# Reshaping a minibinder against a Flavobacterium protein

The target is a Flavobacterium protein annotated as a predicted peptidoglycan domain-containing protein.

Target sequence: MANFNLFIPILQKIEGGFQQLTKDKGNYNSLGINVGTNYGISARFYEGIIGRPPTVADMKAITKLKAQALYKKYFWDDVQGDKLKNQSIANIITDHAVNAGESPIGTIVQRILRNDFKKNVTIDGDIGPLTAIAINSVNQELLFNKIKAARASHYYSMGGEFLNSWLNRLKSFSYTKNASPSGQVA

Starting minibinder: SEIEELIKKYEELVKKGDPERSELYRKLQELLKERGYNMILEPIKFEDGKVEVKVTYIPKRKKN

Predicted starting complex, target first:
């Protein structure tokens, strides 16, 4: 099964420290106060976790280890990362969830499973246990290639100033069979 | 409806590779979000330098 520790090196957001760039709307809590982002954990995201508007001190207190735990709980576990057979698939799914949201990647995966692999899955954007079973039941390399292509189509369709950056990052994702469920250290 | 007309316009902008598609994407996403929907870009074609999508939308589910 896929291992979150093998995803951590791919998680570029966690390498960012504390920042309060005024143009980053994620830095603002519900009171409209710029309290920042730390290790890629935005004020907007963190407020939903702690149930109150975070302060600058709250954001600065987030350790890298705590940020890793949040990424696992709210992104990796949300897409059933531990239950996926192939590491490359878990990585490319979780990366999109972190950078573009869980619902878009969930619908991408579910439409591929239904339309291309004829699996009876609900298209609700939620990669739950039943979707994870369907993911594991199909040709893993073909599924990976279809997910990667669908991510590229999604970015192109969105357009905008970051399009080339998103496409270049996507190129870095490659299928390997060695990322099998055995949990081997690469 | 106004949303359906904007969807058709957006789908044409994507097909043309028009740079204004990004602004219309954000407008549509926000309009659908206000009505309780997630916007879905269903790929029709992504090959040979041609990109086509169909826009659909599904109700948001509660997740937290």
């Amino acid at each position: 099964m896929a291992n979150f520790n093998l995803f951590i090196p791919i998680l570029q957001k966690i390498e960012g420290g504390f920042q309060q760039l005024t143009k980053d709307k994620g830095n603002y809590n519900s009171l409209g106060i710029n309290v920042g982002t730390n290790y890629g954990i935005s004020a907007r995201f963190y407020e939903g976790i702690i149930g109150r508007p975070p302060t600058v001190a709250d954001m600065k207190a987030i350790t890298k280890l705590k940020a890793q735990a949040l990424y696992k709980k709210y992104f990796w576990d949300d897409v059933q990362g531990d239950k996926l057979k192939n590491q490359s698939i878990a990585n490319i799914i979780t990366d999109h969830a972190v950078n573009a949201g869980e619902s878009p990647i969930g619908t991408i995966v579910q439409r591929i499973l239904r339309n291309d692999f004829k699996k009876n899955v609900t298209i609700d954007g939620d990669i739950g246990p039943l979707t994870a079973i369907a993911i594991n039941s199909v040709n893993q390399e073909l599924l990976f290639n279809k997910i990667k292509a669908a991510r590229a189509s999604h970015y192109y369709s969105m357009g905008g100033e970051f399009l080339n950056s998103w496409l270049n990052r996507l190129k870095s994702f490659s299928y390997t069979k060695n990322a099998s469920p055995s949990g081997q250290v690469a | 409806s106004e949303i359906e007309e904007l969807i058709k316009k957006y789908e044409e902008l994507v097909k043309k590779g028009d740079p204004e598609r990004s602004e219309l994407y954000r407008k549509l996403q926000e309009l659908l979000k206000e009505r309780g929907y997630n916007m879905i870009l269903e790929p029709i074609k992504f090959e040979d330098g041609k990109v086509e999508v169909k826009v659909t939308y599904i109700p948001k589910r509660k997740k937290n």

All structures and outcomes here were computed, and no affinity was measured.

## Round 1: Y10A and E42V

Together, Y10A and E42V were strongly disfavored by the calculation. On the binder's first helix, Y10 had hydrogen-bonded to the backbone of target S157, while loop residue E42 formed a salt bridge with target R111. Neither new side chain could supply those interactions, and the variant could not be placed reliably.

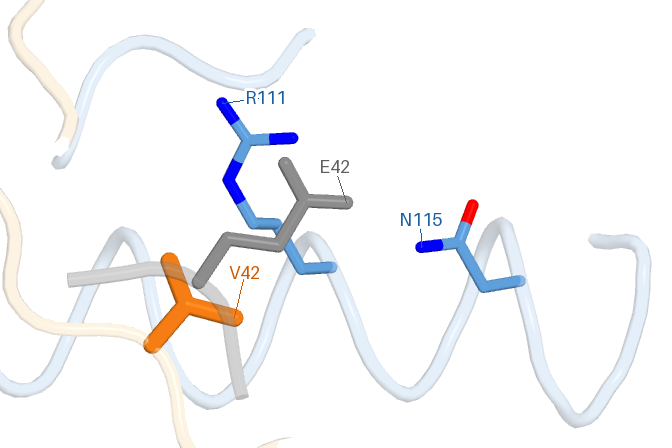
E42V overlaid on the parent's pose near target R111 and N115, with the old side chain gray, the new one orange and target residues blue. Only one of the repeated predictions is pictured each time, with dashes for its possible hydrogen bonds; the text counts only contacts that most of the models share.

## Round 2: V14D, P43A and R61K

V14D, P43A and R61K came out far behind in the prediction. Binder V14 had rested against target S157, P43 had grazed S153, and R61 had paired with D126. A charge in place of valine may have been costly, but no dependable pose emerged to separate the replacements.

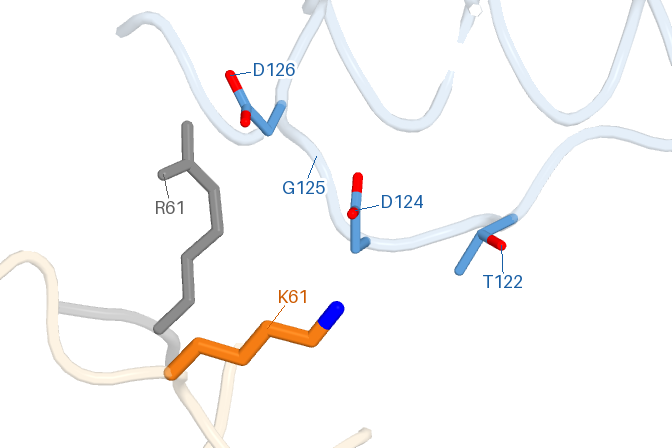
R61K overlaid on the parent's pose near target D124 and D126.

## Round 3: R21K and E42R

R21K with E42R was predicted to destabilize the complex greatly, leaving its geometry uncertain. On the binder's second helix, R21 had hydrogen-bonded to the backbone of target Y156. E42R also turned the acidic partner of target R111 into a potentially repulsive positive charge.

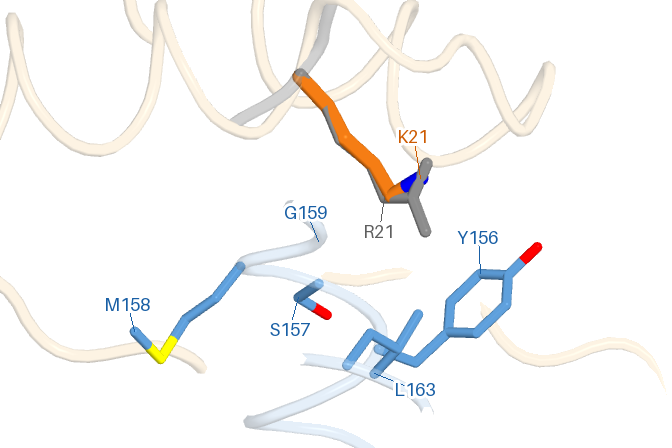
R21K overlaid on the parent's pose near target Y156 and S157.

## Round 4: R21K

R21K alone was expected to hurt badly, again without a reliable pose. Lysine kept the charge, suggesting that arginine's reach and broad hydrogen-bonding tip mattered beside the target backbone.

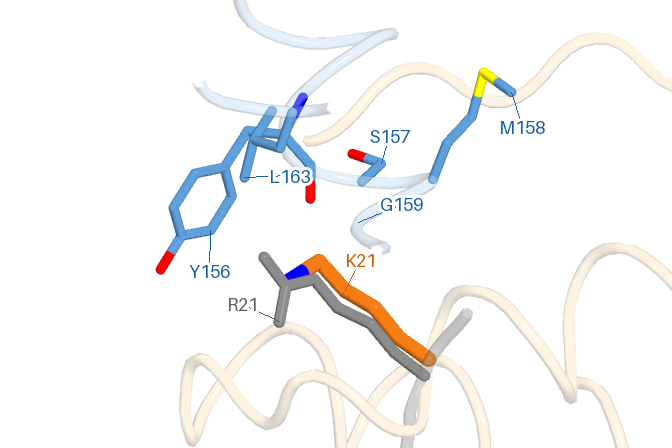
R21K overlaid on the parent's pose beside target Y156 through G159.

## Round 5: Q29E

The calculation favored Q29E, which became the parent. Neither side chain at this second-helix position touched the target consistently. Binder R61 gained a salt bridge with target D78, so the benefit may have been indirect.

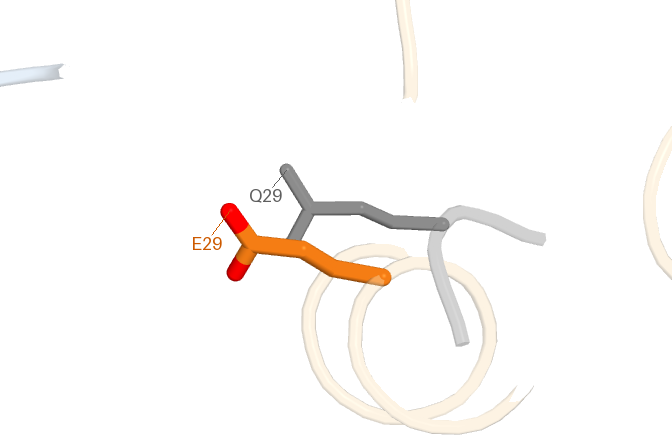
Q29E, with no target residue close enough to draw.

## Round 6: R21K and V51W

R21K plus V51W fell far behind the new parent in the prediction. On the binder's third strand, V51 had nestled against target Y156. Tryptophan may have crowded that spot, but the pose was unresolved and R21K had already been costly alone.

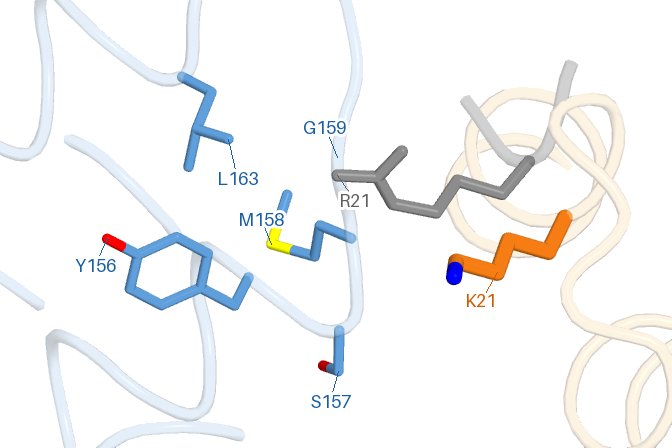
R21K near target Y156, S157 and M158.

## Round 7: E30D and V53Q

E30D and V53Q were expected to hurt. Both turned glancing contacts into polar ones: binder D30 formed a salt bridge with target K25, and Q53 hydrogen-bonded to target S153 and S157. Binder R61 switched from target D78 to D124. The new bonds may not have repaid the cost of shedding water.

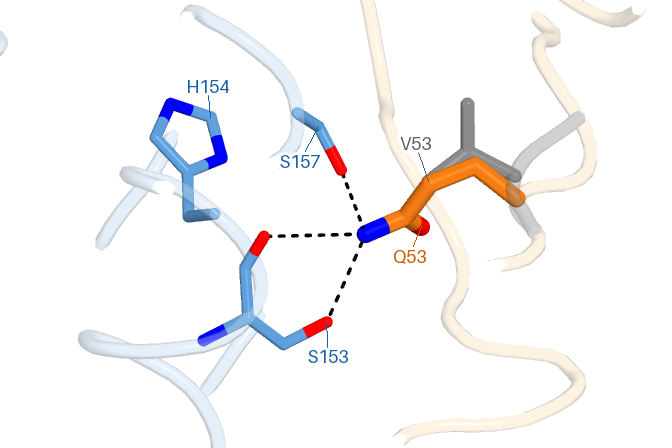
V53Q near target S153, H154 and S157.

## Round 8: K33N, E42K and I58T

K33N, E42K and I58T were heavily disfavored by the calculation. Binder N33 removed a positive charge near target R44, but K42 lost the salt bridge with target R111, and T58 gave up light contacts around target D124. Binder R61 also lost its pairing with target D78. No single replacement could be blamed.

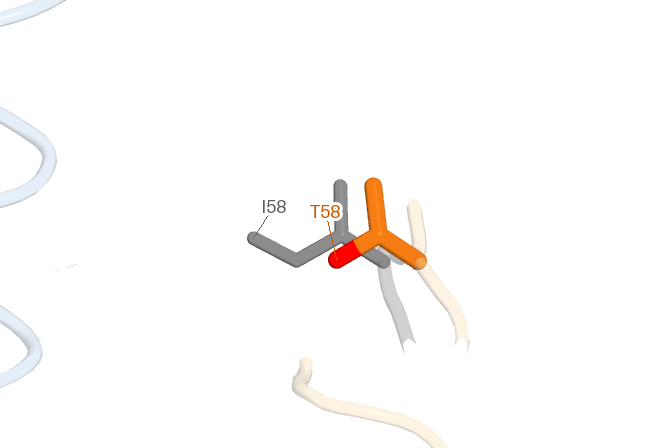
I58T, with the parent overlaid on the new pose and no target residue close enough to draw.

## Round 9: F46L

F46L was predicted to destabilize the complex severely. From the binder's second strand, F46 had covered target A152, S153 and Y156, whereas leucine made no lasting contact. This helical patch apparently needed a larger, flatter hydrophobic surface.

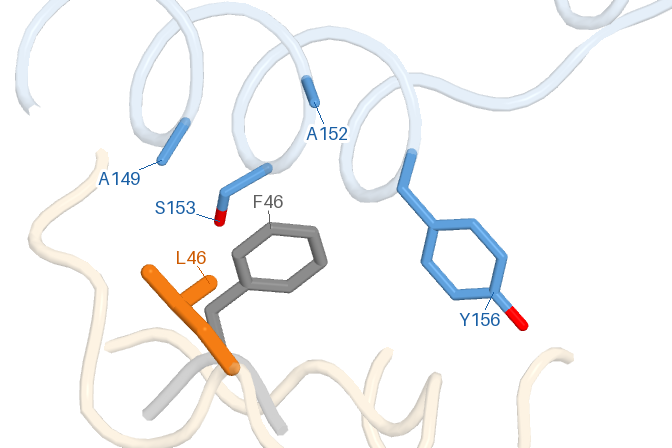
F46L near target A152, S153 and Y156.

## Round 10: R21Y and G49D

R21Y and G49D came out well behind in the prediction. The binder adopted a different pose, with Y21 meeting target G51 and R52 in place of arginine's bond to Y156. Binder D49 lost glycine's faint contact with target Y156. Both replacements may have loosened the hold there.

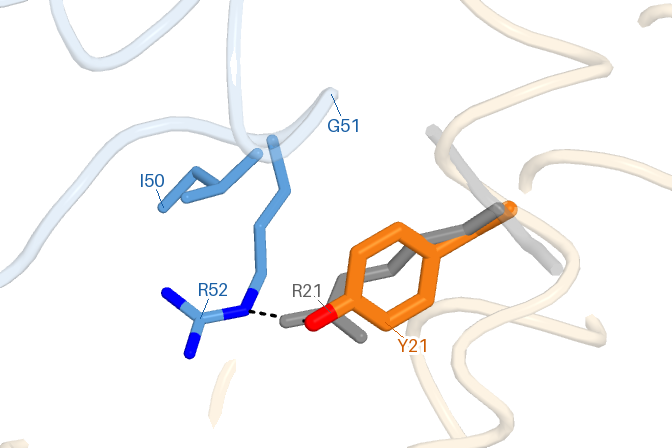
R21Y near target I50, G51 and R52, with the parent overlaid on the new pose.

## Round 11: R26F and K33R

R26F and K33R were expected to help, and both were carried forward. On the binder's second helix, R26 had only brushed target W166, whereas F26 settled against target M158, a suitable hydrophobic partner. Binder R33 remained near the like-charged target R44, and binder K63 gained contact with target Y74. The aromatic contact was a plausible cause, though never tested alone.

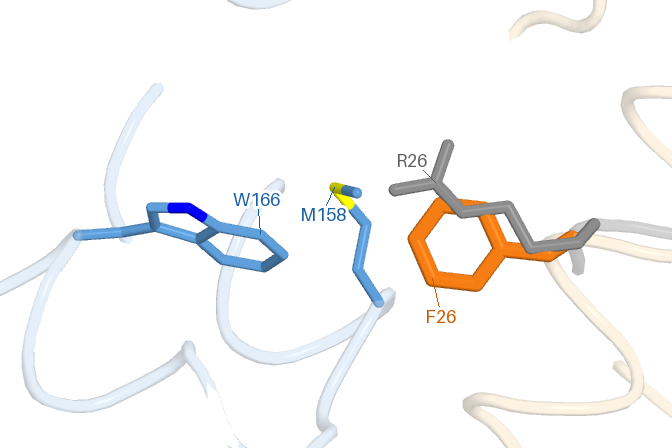
R26F near target M158 and W166.

## Round 12: E42G and E47K

The calculation strongly disfavored E42G with E47K. Binder E42 still lay against target R111 in this parent, but glycine hardly reached it. Position 47 stayed clear of the target. Binder I44 gained contacts with target S153 and H154 while binder F46 lost A152 and S153, suggesting that the loop had rearranged.

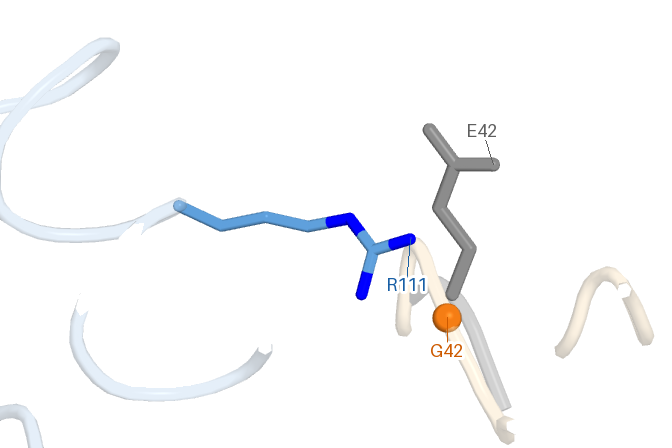
E42G beside target R111.

## Round 13: R21K, I40V and R61D

R21K, I40V and R61D were predicted to destabilize the complex substantially. Binder K21 kept the backbone bond to target Y156 this time, but V40, on the first strand, retained only T107 of target S103, P104 and T107. Binder D61 lost arginine's salt bridges with target D78 and D126, as expected for an acid facing acids.

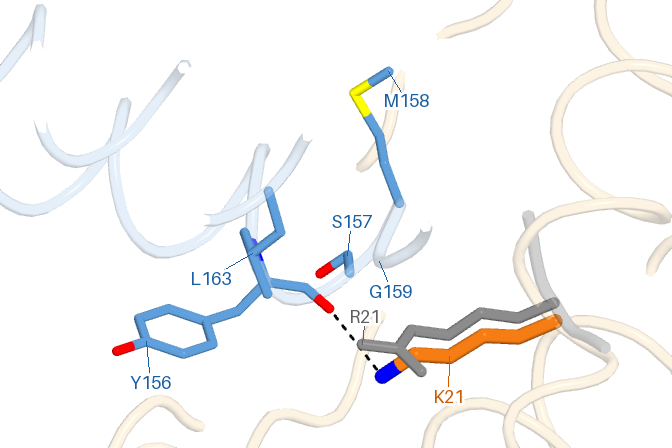
R21K beside target Y156 through G159.

## Round 14: I58V

I58V came out behind in the prediction. The smaller third-strand residue traded several light contacts for a closer fit against target D124, and the pose shifted. Binder Y25 and N38 gained hydrogen bonds to target H154 and D124, respectively. Those gains apparently did not offset binder I40, R61 and K63 losing target S103, D78 and Y74.

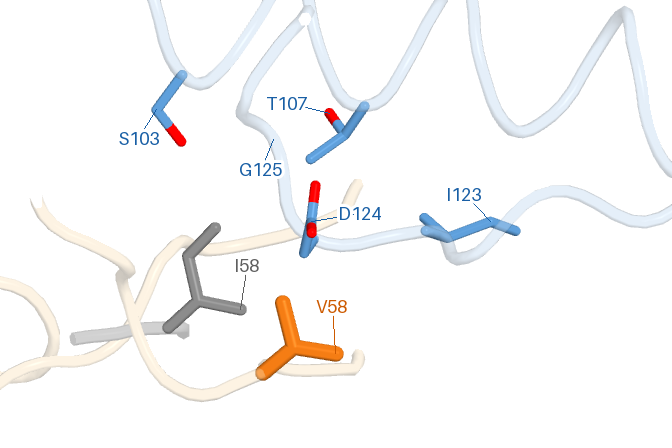
I58V near target S103, T107 and D124.

## Round 15: E42G

By itself, E42G was expected to hurt considerably. Contact with target R111 again faded, and binder F46 lost target A152 and S153 while I44 gained S153. Round 12's setback therefore did not require E47K.

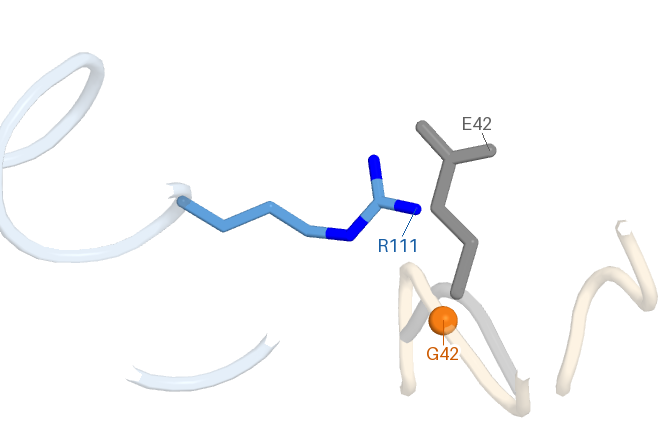
E42G next to target R111.

## Round 16: L24A

L24A was disfavored by the calculation. Neither side chain on the binder's second helix engaged the target, although binder P43 lost contact with target R111. Leucine may have supported the fold, but the contacts left the cause unclear.

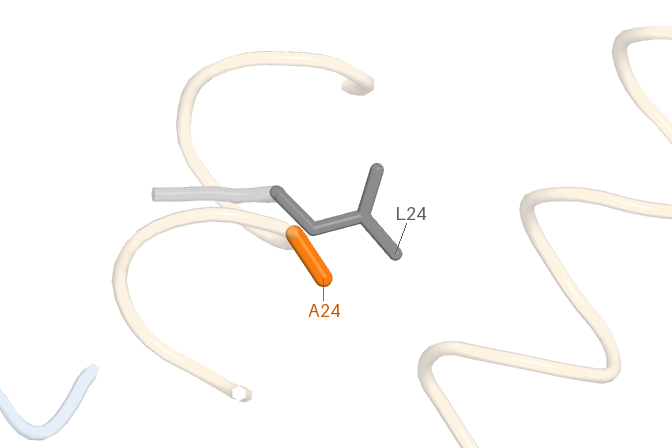
L24A, with no target residue close enough to draw.

## Round 17: E42G, E47K and I58V

Combined, E42G, E47K and I58V were predicted to stabilize the complex, and all were kept. Binder G42 and V58 only skimmed target R111 and D124, respectively, and K47 stayed clear. The pose shifted, however, giving binder R21 a backbone bond to target S157 and contacts with M158 and G159. Binder R33 left the like-charged target R44, while binder N38 lost its hydrogen bond to target S103 and I40 its contact there.

These replacements had come out behind when split between rounds 12 and 14. Perhaps the flexible loop and smaller strand residue permitted a better seating only together. Whether E47K was needed remained untested.

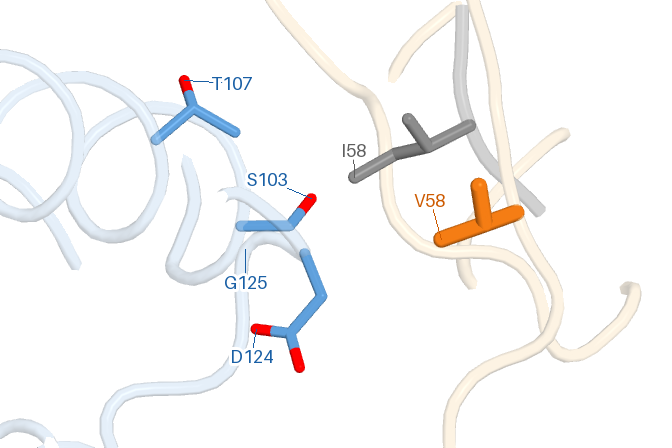
I58V near target T107, D124 and G125.

## What the predictions favor

The best design came from round 17, carrying R26F, Q29E, K33R, E42G, E47K and I58V. It came out far ahead of the start, with a confidently predicted interface.

Final minibinder: SEIEELIKKYEELVKKGDPERSELYFKLEELLRERGYNMILGPIKFKDGKVEVKVTYVPKRKKN

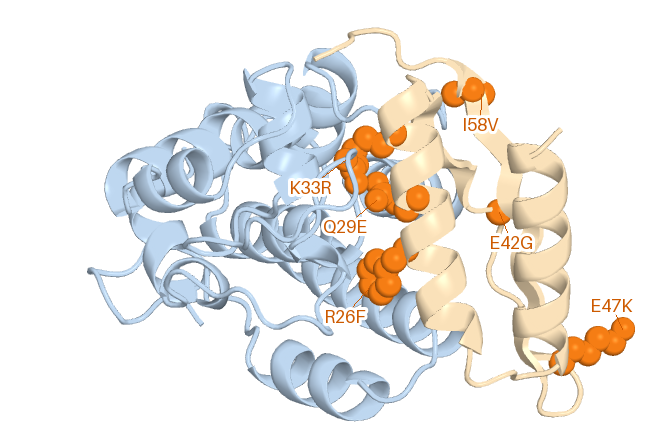
The final complex, with the target pale blue, the binder pale orange and side chains that differ from the start as orange spheres.

Around target S153 to G159, the predictions favor arginine at binder position 21 for backbone hydrogen bonds, and a broad aromatic at 46 against S153 and Y156. These positions had the clearest support from single replacements. The final model also placed binder Y25 against target A100, H154 and M158, and F26 against M158 and W166.

Along target S103 to R111, the model favored a strand, binder 38 to 41, offering backbone hydrogen bonds and hydrophobic side chains such as I40 and L41. The acidic target D124 and D126 suited the positive binder K60 and R61.

The predictions argue against lysine at binder 21, leucine at 46 and alanine at 24, and less directly against an acid at 61. Extra polar bonds did not guarantee a gain. Glycine at 42 and valine at 58 were favored only in combination, alongside K47, so neither should be adopted alone.